Side-chain replacements in a nanobody designed against ribosome-binding factor A

The target is ribosome-binding factor A from Caldilineaceae.

Target sequence: MSTEIRQQRVAELIFEEMSIMLAGELQDPRISLVRVTDVRVSKDLRNVRVFVCHDDETVSRRELLKALQNATSYLRRQLAERLSLRAVPELLFSYDDSPEKAARVQELLRQIAAERAARNAGENA

Starting nanobody (the binder), numbered sequentially along the chain: QVQLVETGGGLVQPGGSLRLSCTASGFTGSIYAMTWYRQAPGKQRELVAVIAIIRGRTNYTDSVRGRFTISRDNTKNMVYLQMNSLKPEDTAVYYCNVKGSNSWGQGTQVTVSS

Predicted structure:
């Protein structure tokens, strides 16, 4: 099995299991209405990044990520047991800000265009 | 783009049963999990049940555990929620969701009332 195929297979299994665990197996109230949107696994299978979003307006992104980080030891143990992993991977959580990233890129492009216009106007010195 | 269609809701007496269905289309890539949510008037949407599509594992919120069963039909690309022993507190609009999508269907109304 190639490294890329193994990475993909492990990512799929972790995506499924994380979706199950985050859907109600944790008692922390800040872990509320959480959805897994992507899972990325390093080539050596020792590092896993889980991308999440949530719909609970009473919980900030920072509060959610803090709660998930506090649960990391439990989640790592559960993944190893449920998926029969030889090594316990490091878990990192990131918020899925794809809509905000797209908006930020648009804003940066507008800023660059404005800076170029200002520079061009000043280059007559 | 993602289209979600929920059906099977209705009016039922306490203790009754309903079976909800969810069909999802218009998404790209693999679906790894499908989730049922519900929203009662004046409340935030809450999770009800989740199913992992490939391995078939499930989970439920505590208030419905033992009464509701999520399942799937691999041949029809459909997910179901069997709701037994219904209580007035189960009254809500029920929604399904796939892969953390921000697209929601109209939902299906479940009303439990004597």
């Amino acid at each position: 099995m190639s490294t890329e195929i193994r990475q993909q297979r492990v990512a799929e299994l972790i995506f499924e299991e994380m979706s199950i665990m985050l859907a109600g197996e944790l008692q922390d109230p800040r872990i509320s209405l959480v959805r897994v949107t992507d899972v990325r696994v390093s080539k050596d299978l020792r590092n896993v990044r889980v991308f999440v979003c949530h719909d609970d307006e009473t919980v900030s992104r920072r509060e959610l990520l803090k709660a998930l980080q506090n649960a990391t030891s439990y989640l790592r143990r559960q993944l190893a047991e449920r998926l029969s992993l030889r090594a316990v991977p490091e878990l990192l959580f990131s918020y899925d800000d794809s809509p905000e990233k797209a908006a930020r890129v648009q804003e940066l492009l507008r800023q660059i265009a404005a800076e170029r216009a200002a520079r061009n106007a000043g280059e007559n010195a | 783009q993602v289209q979600l269609v929920e059906t099977g809701g209705g009016l039922v007496q306490p203790g009754g049963s309903l079976r909800l269905s969810c069909t999802a289309s218009g998404f790209t890539g693999s679906i790894y999990a499908m989730t049922w949510y519900r929203q009662a008037p004046g409340k935030q949407r809450e999770l009800v049940a989740v199913i992992a599509i490939i391995r078939g594992r499930t989970n439920y919120t505590d208030s419905v555990r033992g009464r509701f069963t999520i399942s799937r039909d691999n041949t029809k690309n459909m997910v179901y929620l069997q709701m037994n022993s219904l209580k007035p507190e189960d009254t809500a609009v029920y929604y399904c969701n796939v892969k953390g999508s921000n697209s929601w269907g109209q939902g299906t109304q479940v009303t439990v009332s004597s």

All structures and binding outcomes here are computational estimates, and none has been measured.

1. Once Y32L/A52G is made in the starting design, the predicted interaction with the target is strengthened. In CDR1, Leu32 lies against target Glu12 and Phe15, as Tyr32 did. In CDR2, Gly52 only grazes target Glu16 and Ile20, where Ala52 packed, and binder Ile54 shifts its packing from Glu16 to target Glu12 and Leu13. Smaller residues may let the loops settle differently, although neither replacement can be credited alone. This candidate becomes the parent, the best design so far and the basis for further replacements.

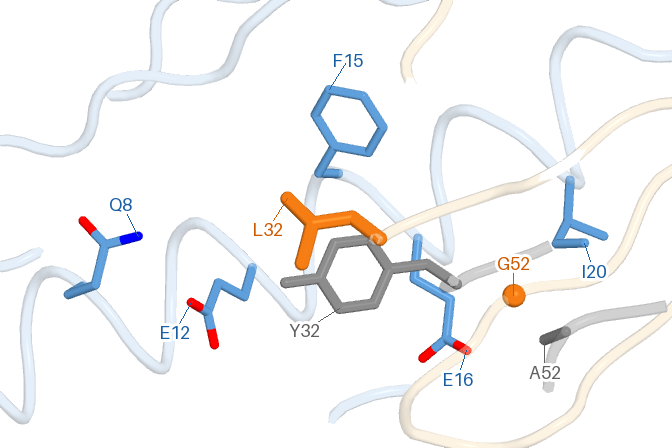
Y32L/A52G near target Glu12, Phe15, Glu16 and Ile20, with old side chains in gray, new ones in orange and target residues in blue. Each close-up shows one of several predicted models, with close polar atoms joined by dashes; the discussion ignores those that don't recur across predictions.

2. The R55D/N102D candidate is classed as strongly affinity-reducing in the prediction. In the parent, CDR2 Arg55 rests against target Leu13, Glu16 and Leu83 and hydrogen-bonds to the backbone of target Arg82, while CDR3 Asn102 bonds to target Arg35 and touches Pro99. The candidate cannot be placed reliably on the target, so its contacts are unknown. A short, acidic Asp55 plausibly suits this glutamate-rich surface poorly, but the effects of the replacements cannot be separated.

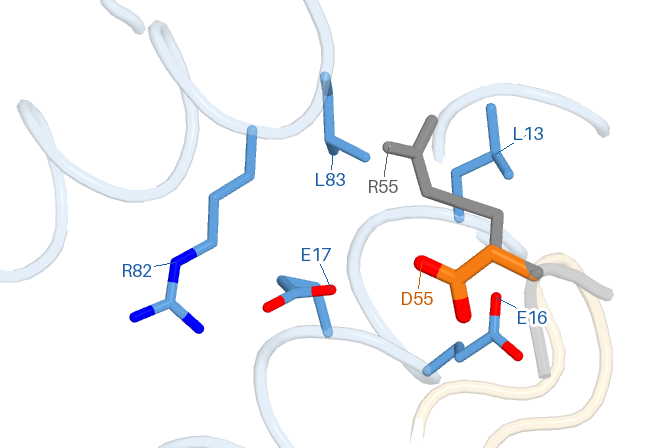
R55D, laid onto the parent's pose, near target Leu13, Glu16, Glu17, Arg82 and Leu83.

3. In the I51F variant, the binder's modelled hold on the target is weaker. Neither isoleucine nor phenylalanine at this CDR2 position touches the target consistently, so the contacts do not explain the loss. The larger ring may disturb the packing that supports the loop.

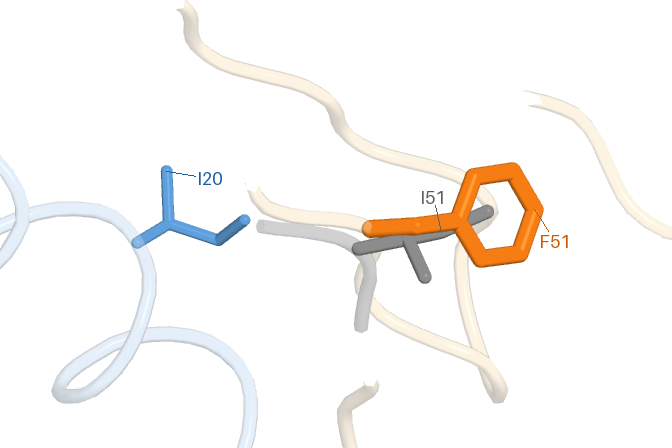
I51F in the binder, shown with target Ile20.

4. Predicted binding with R55Y worsens. Tyr55 retains packing with target Leu13 and Leu83 and the bond from its own backbone to target Glu16. It loses arginine's packing with Glu16 and the bond to the target Arg82 backbone, suggesting that hydrophobic contact supplies only part of what this position needs.

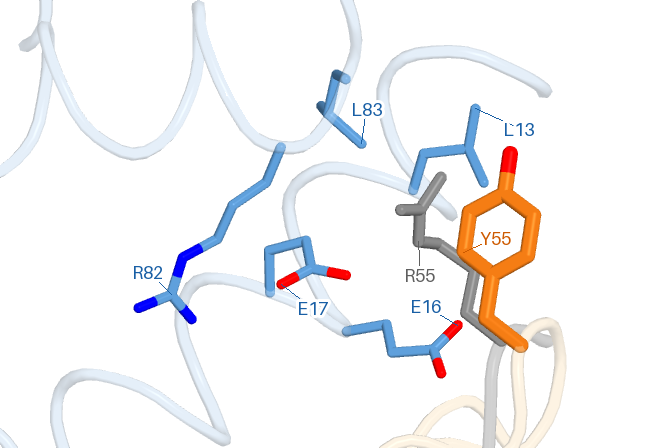
R55Y among target Leu13, Glu16, Glu17, Arg82 and Leu83.

5. Carrying G52R, the binder is expected to attach far less firmly. The parent's Gly52 sits just within reach of target Glu16 and Ile20, whereas the arginine candidate has no dependable bound arrangement. There is probably too little room for a long side chain, even one whose charge complements the nearby glutamates.

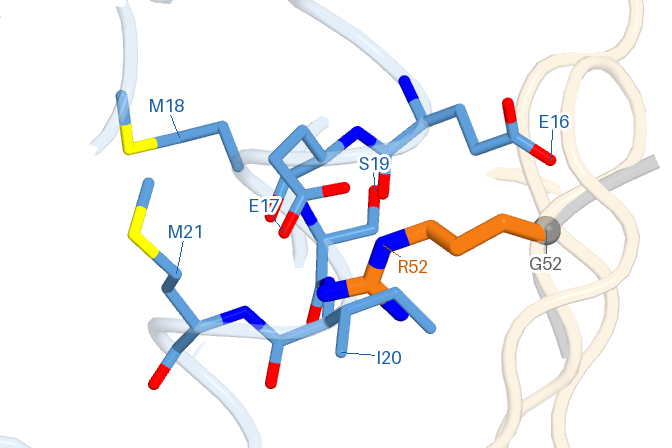
G52R, laid onto the parent's pose, beside target residues Glu16 through Met21.

6. Once A33M/I53H is made, the computed interaction is undermined. In CDR1, Met33 packs against target Phe15, Glu16 and Ser19, where alanine only brushed Phe15 and Ser19. In CDR2, His53 keeps isoleucine's backbone bond to Glu16. However, binder Leu32 loses contact with target Phe15, binder Val50 with target Ala23, and binder Arg55 its packing with target Glu16. The added bulk may displace these neighbours, though either replacement could be responsible.

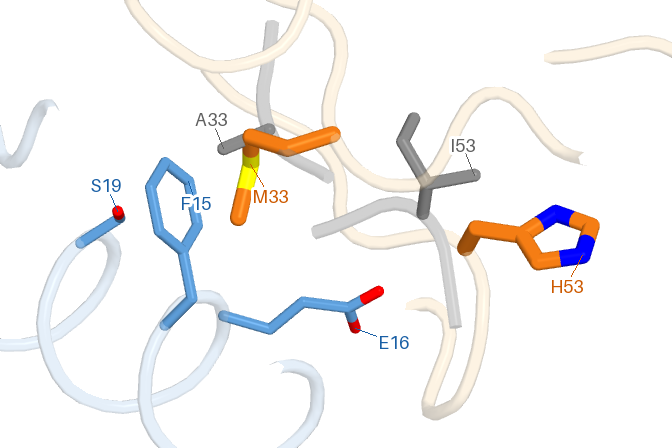
A33M/I53H near target Phe15, Glu16 and Ser19.

7. The prediction classes I54F as affinity-reducing. Phe54 keeps the packing with target Leu13 and the backbone bond to target Glu16, but gives up isoleucine's contact with target Glu12. Binder Arg55 also leaves target Leu83, and binder Asn102 loses its bond to target Arg35. The ring appears to fit this helical surface less well than the branched chain.

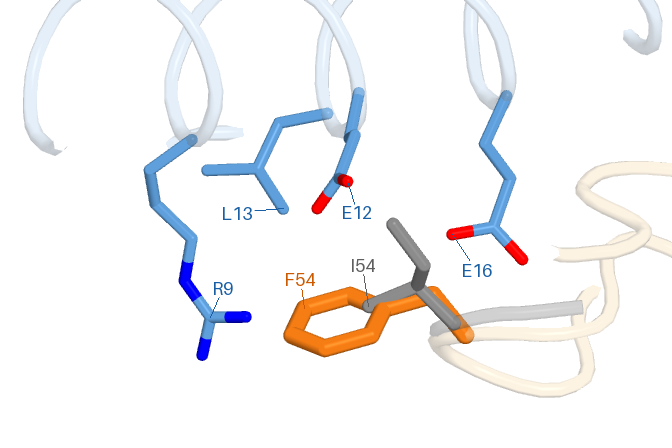
I54F beside target Arg9, Glu12, Leu13 and Glu16.

8. In the I54V variant, the predicted hold is weaker. Val54 keeps its backbone bond and lies against target Leu13 and Glu16, but no longer reaches Glu12. Binder Arg55 loses packing with target Glu16 and Leu83, while framework Gln44 gains contact with target Asp56. Because larger and smaller residues both lose the Glu12 contact and disturb Arg55, isoleucine's particular size and shape seem to matter.

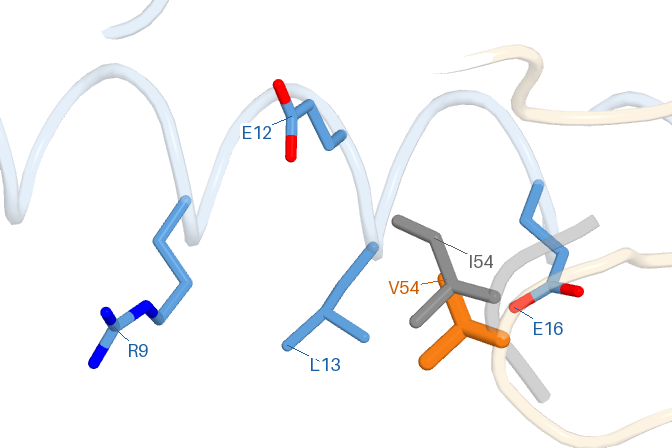
I54V beside target Arg9, Glu12, Leu13 and Glu16.

9. Modelled binding with R55E worsens. Glu55 keeps the contact with target Leu13 and the backbone bond to Glu16, but loses the packing with target Glu16 and Leu83 and the bond to Arg82. It also brings a negative charge close to target Glu17. Shorter reach and repulsion probably outweigh the packing that binder Ile54 gains with Glu16.

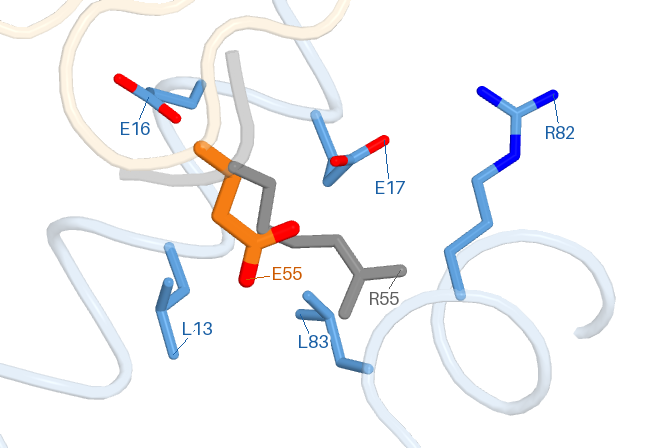
R55E among target Leu13, Glu16, Glu17, Arg82 and Leu83.

10. Carrying R55H, the binder is predicted to attach less firmly. His55 bonds to target Glu16 through both backbone and side chain, but loses all of arginine's packing. Like tyrosine and glutamate, it makes no bond to the target Arg82 backbone, which points to the value of arginine's long, hydrogen-donating side chain.

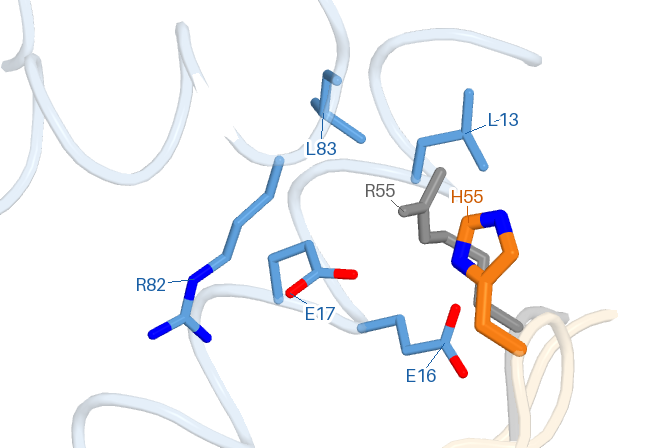
R55H among target Leu13, Glu16, Glu17, Arg82 and Leu83.

11. Once A33V is made, the predicted interaction is greatly strengthened. Val33 turns alanine's marginal contact into packing against target Phe15, Glu16 and Ser19, and framework Gln44 gains contact with target Leu33. Methionine reached the same residues in the A33M/I53H candidate, but neighbouring contacts were lost there. Compact, branched valine seems to fill the space without crowding it. This candidate becomes the parent.

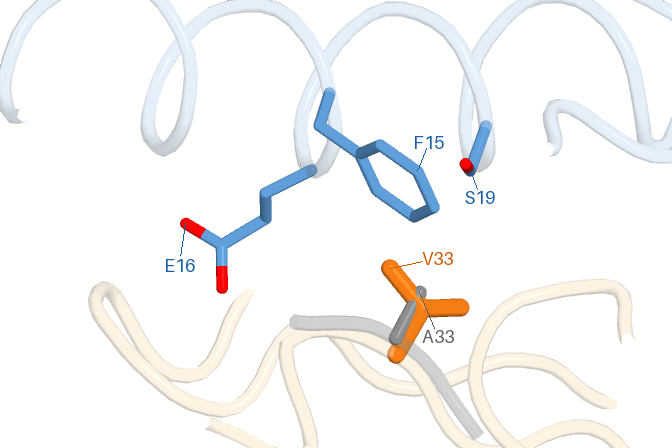
A33V near target Phe15, Glu16 and Ser19.

12. The I54A/R55E candidate is computed to be affinity-reducing. Ala54 keeps its backbone bond to target Glu16 but loses the packing with Glu12 and Leu13. Glu55 retains none of arginine's contacts and sits near the like charge of target Glu17. Binder Ile53 also loses its bond to Glu16, binder Arg57 its salt bridge with target Glu25, and framework Tyr37 its contact with target Leu33. R55E was already unfavourable alone in the previous parent, so alanine's share is uncertain.

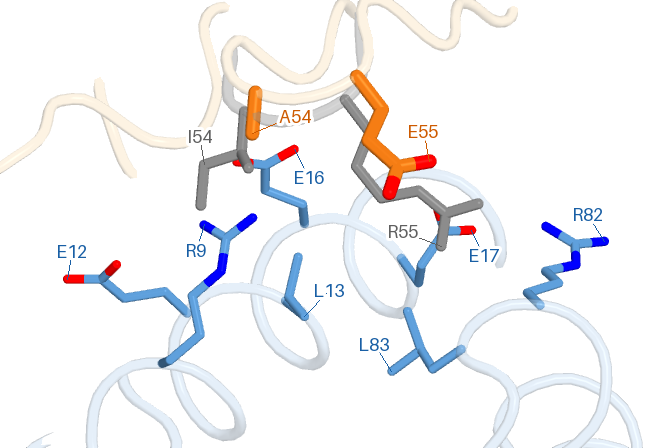
I54A/R55E near target Glu12, Leu13, Glu16, Glu17, Arg82 and Leu83.

13. In the G52L/R55D variant, the expected hold on the target is far weaker. No trustworthy complex emerges, so the new contacts cannot be described. Leucine adds bulk where Gly52 lies close to target Glu16 and Ile20, and aspartate removes the arginine that reaches target Arg82 and Leu83. Crowding and charge are both plausible causes.

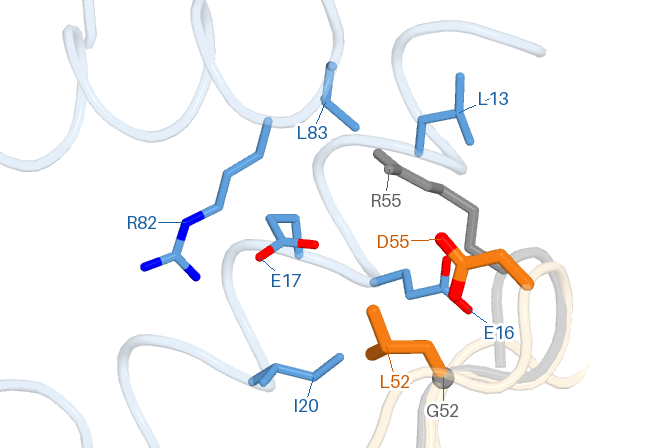
G52L/R55D, laid onto the parent's pose, near target Leu13, Glu16, Glu17, Ile20, Arg82 and Leu83.

14. Predicted binding with V50M/G100S worsens sharply. In CDR2, Met50 adds target Ser19 to valine's contacts with Ile20 and Ala23. In CDR3, Ser100 bonds to the backbone of target Val36, but glycine's backbone bond to target Arg35 disappears. Framework Tyr37 and Leu47 lose contact with target Leu33 and Ala23, respectively. Either larger residue might push the framework away from the target.

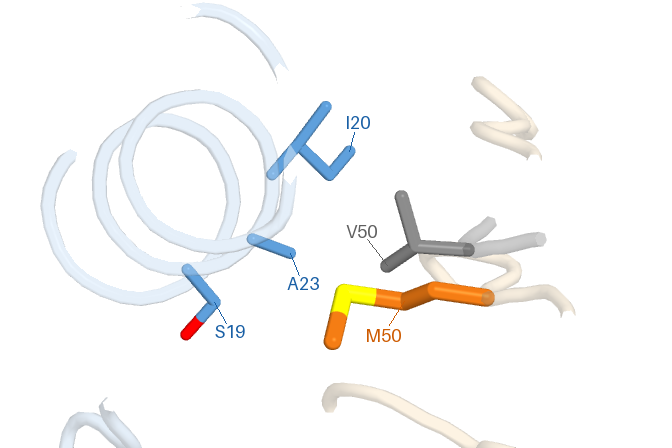
V50M beside target Ser19, Ile20 and Ala23.

15. Carrying S101E, the binder is modelled as attaching less firmly. Glu101 in CDR3 keeps serine's backbone bond to target Arg35 but forms no salt bridge with it, and framework Gln44 loses contact with target Leu33. The nearby opposite charge brings no evident benefit, and the contacts explain the decline only in part.

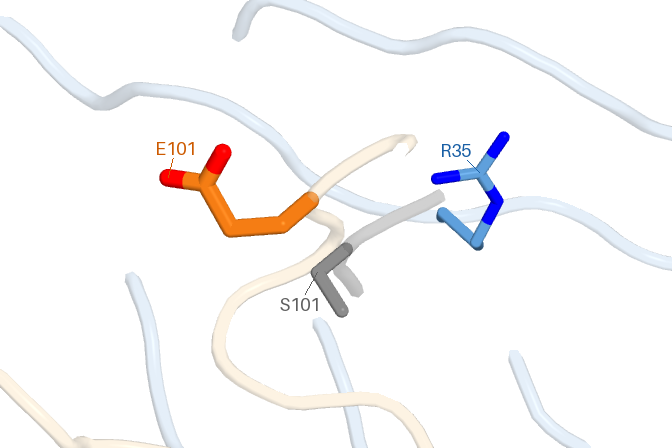
S101E beside target Arg35.

16. Once T58P is made, the computed interaction is roughly preserved. Thr58 in CDR2 makes only glancing contact with target Ile20, and Pro58 has no persistent contact. The position appears peripheral enough to tolerate proline, and the parent is retained.

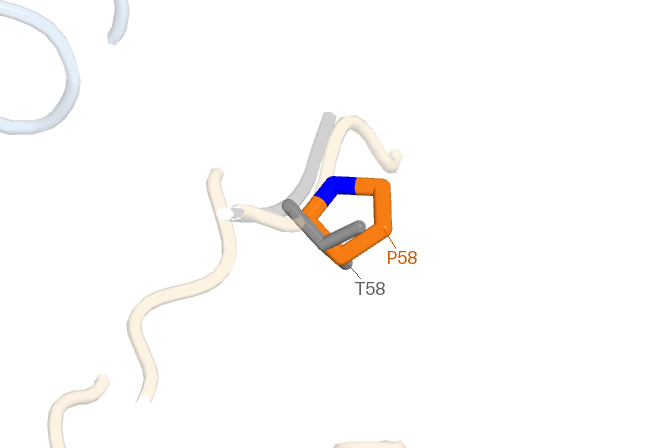
T58P, with no target residue close enough to be drawn.

17. The prediction classes K99N as affinity-enhancing. In CDR3, Asn99 lies against target Phe15 just as Lys99 did, so the contacts do not account for the gain. A shorter, neutral side chain may be easier to accommodate beside the aromatic ring than a charged one. The replacement is kept.

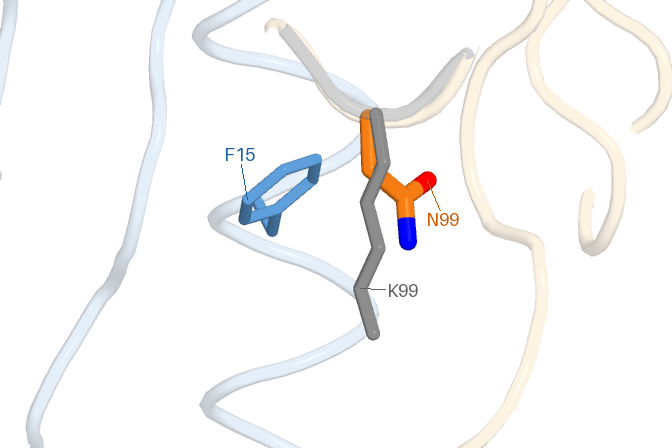
K99N beside target Phe15.

The best design overall carries Y32L/A33V/A52G/K99N. It has a confidently modelled interface and is predicted to bind far better than the starting nanobody.

Final sequence: QVQLVETGGGLVQPGGSLRLSCTASGFTGSILVMTWYRQAPGKQRELVAVIGIIRGRTNYTDSVRGRFTISRDNTKNMVYLQMNSLKPEDTAVYYCNVNGSNSWGQGTQVTVSS

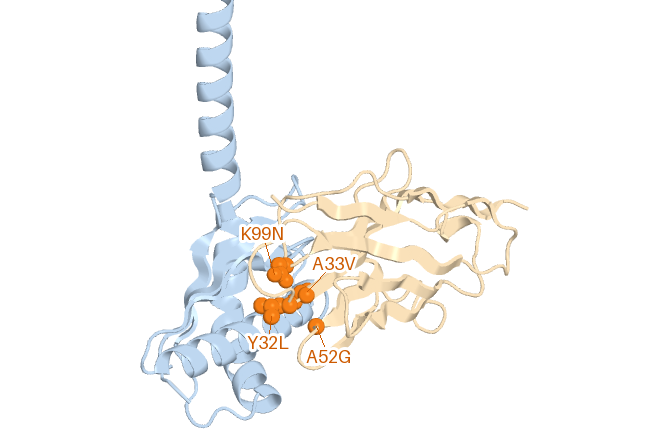
The final complex, with the target in pale blue, the binder in pale orange and the side chains that differ from the start as orange spheres.

The predictions favour a close fit along the target's helical surface from Glu12 to Ala23. Binder Leu32, Val33 and Asn99 gather around target Phe15, with a small, branched hydrophobic residue at position 33 giving the clearest gain. In CDR2, the preferred residues are glycine at 52, isoleucine at 54 against target Glu12 and Leu13, and arginine at 55 reaching target Arg82 and Leu83. The backbone of binder residues 53 to 55 bonds to target Glu16. Binder Val50 and Arg57 cover target Ile20, and Arg57 forms salt bridges with target Glu17 and Glu25, although it was never varied.

At the target's strand, binder Gly100, Ser101, Asn102 and Trp104 engage Arg35, partly through backbone bonds. Framework Tyr37 and Gln44 meet target Leu33, and framework Leu47 meets target Ala23.

The predictions disfavour bulk at binder positions 51 and 52, every tested replacement of Ile54 or Arg55, and acidic residues at 55 or 101. Enlarging positions 50 and 100 together is also unfavourable. Overall, they favour filling small gaps with compact side chains while preserving the backbone bonds and neighbouring contacts.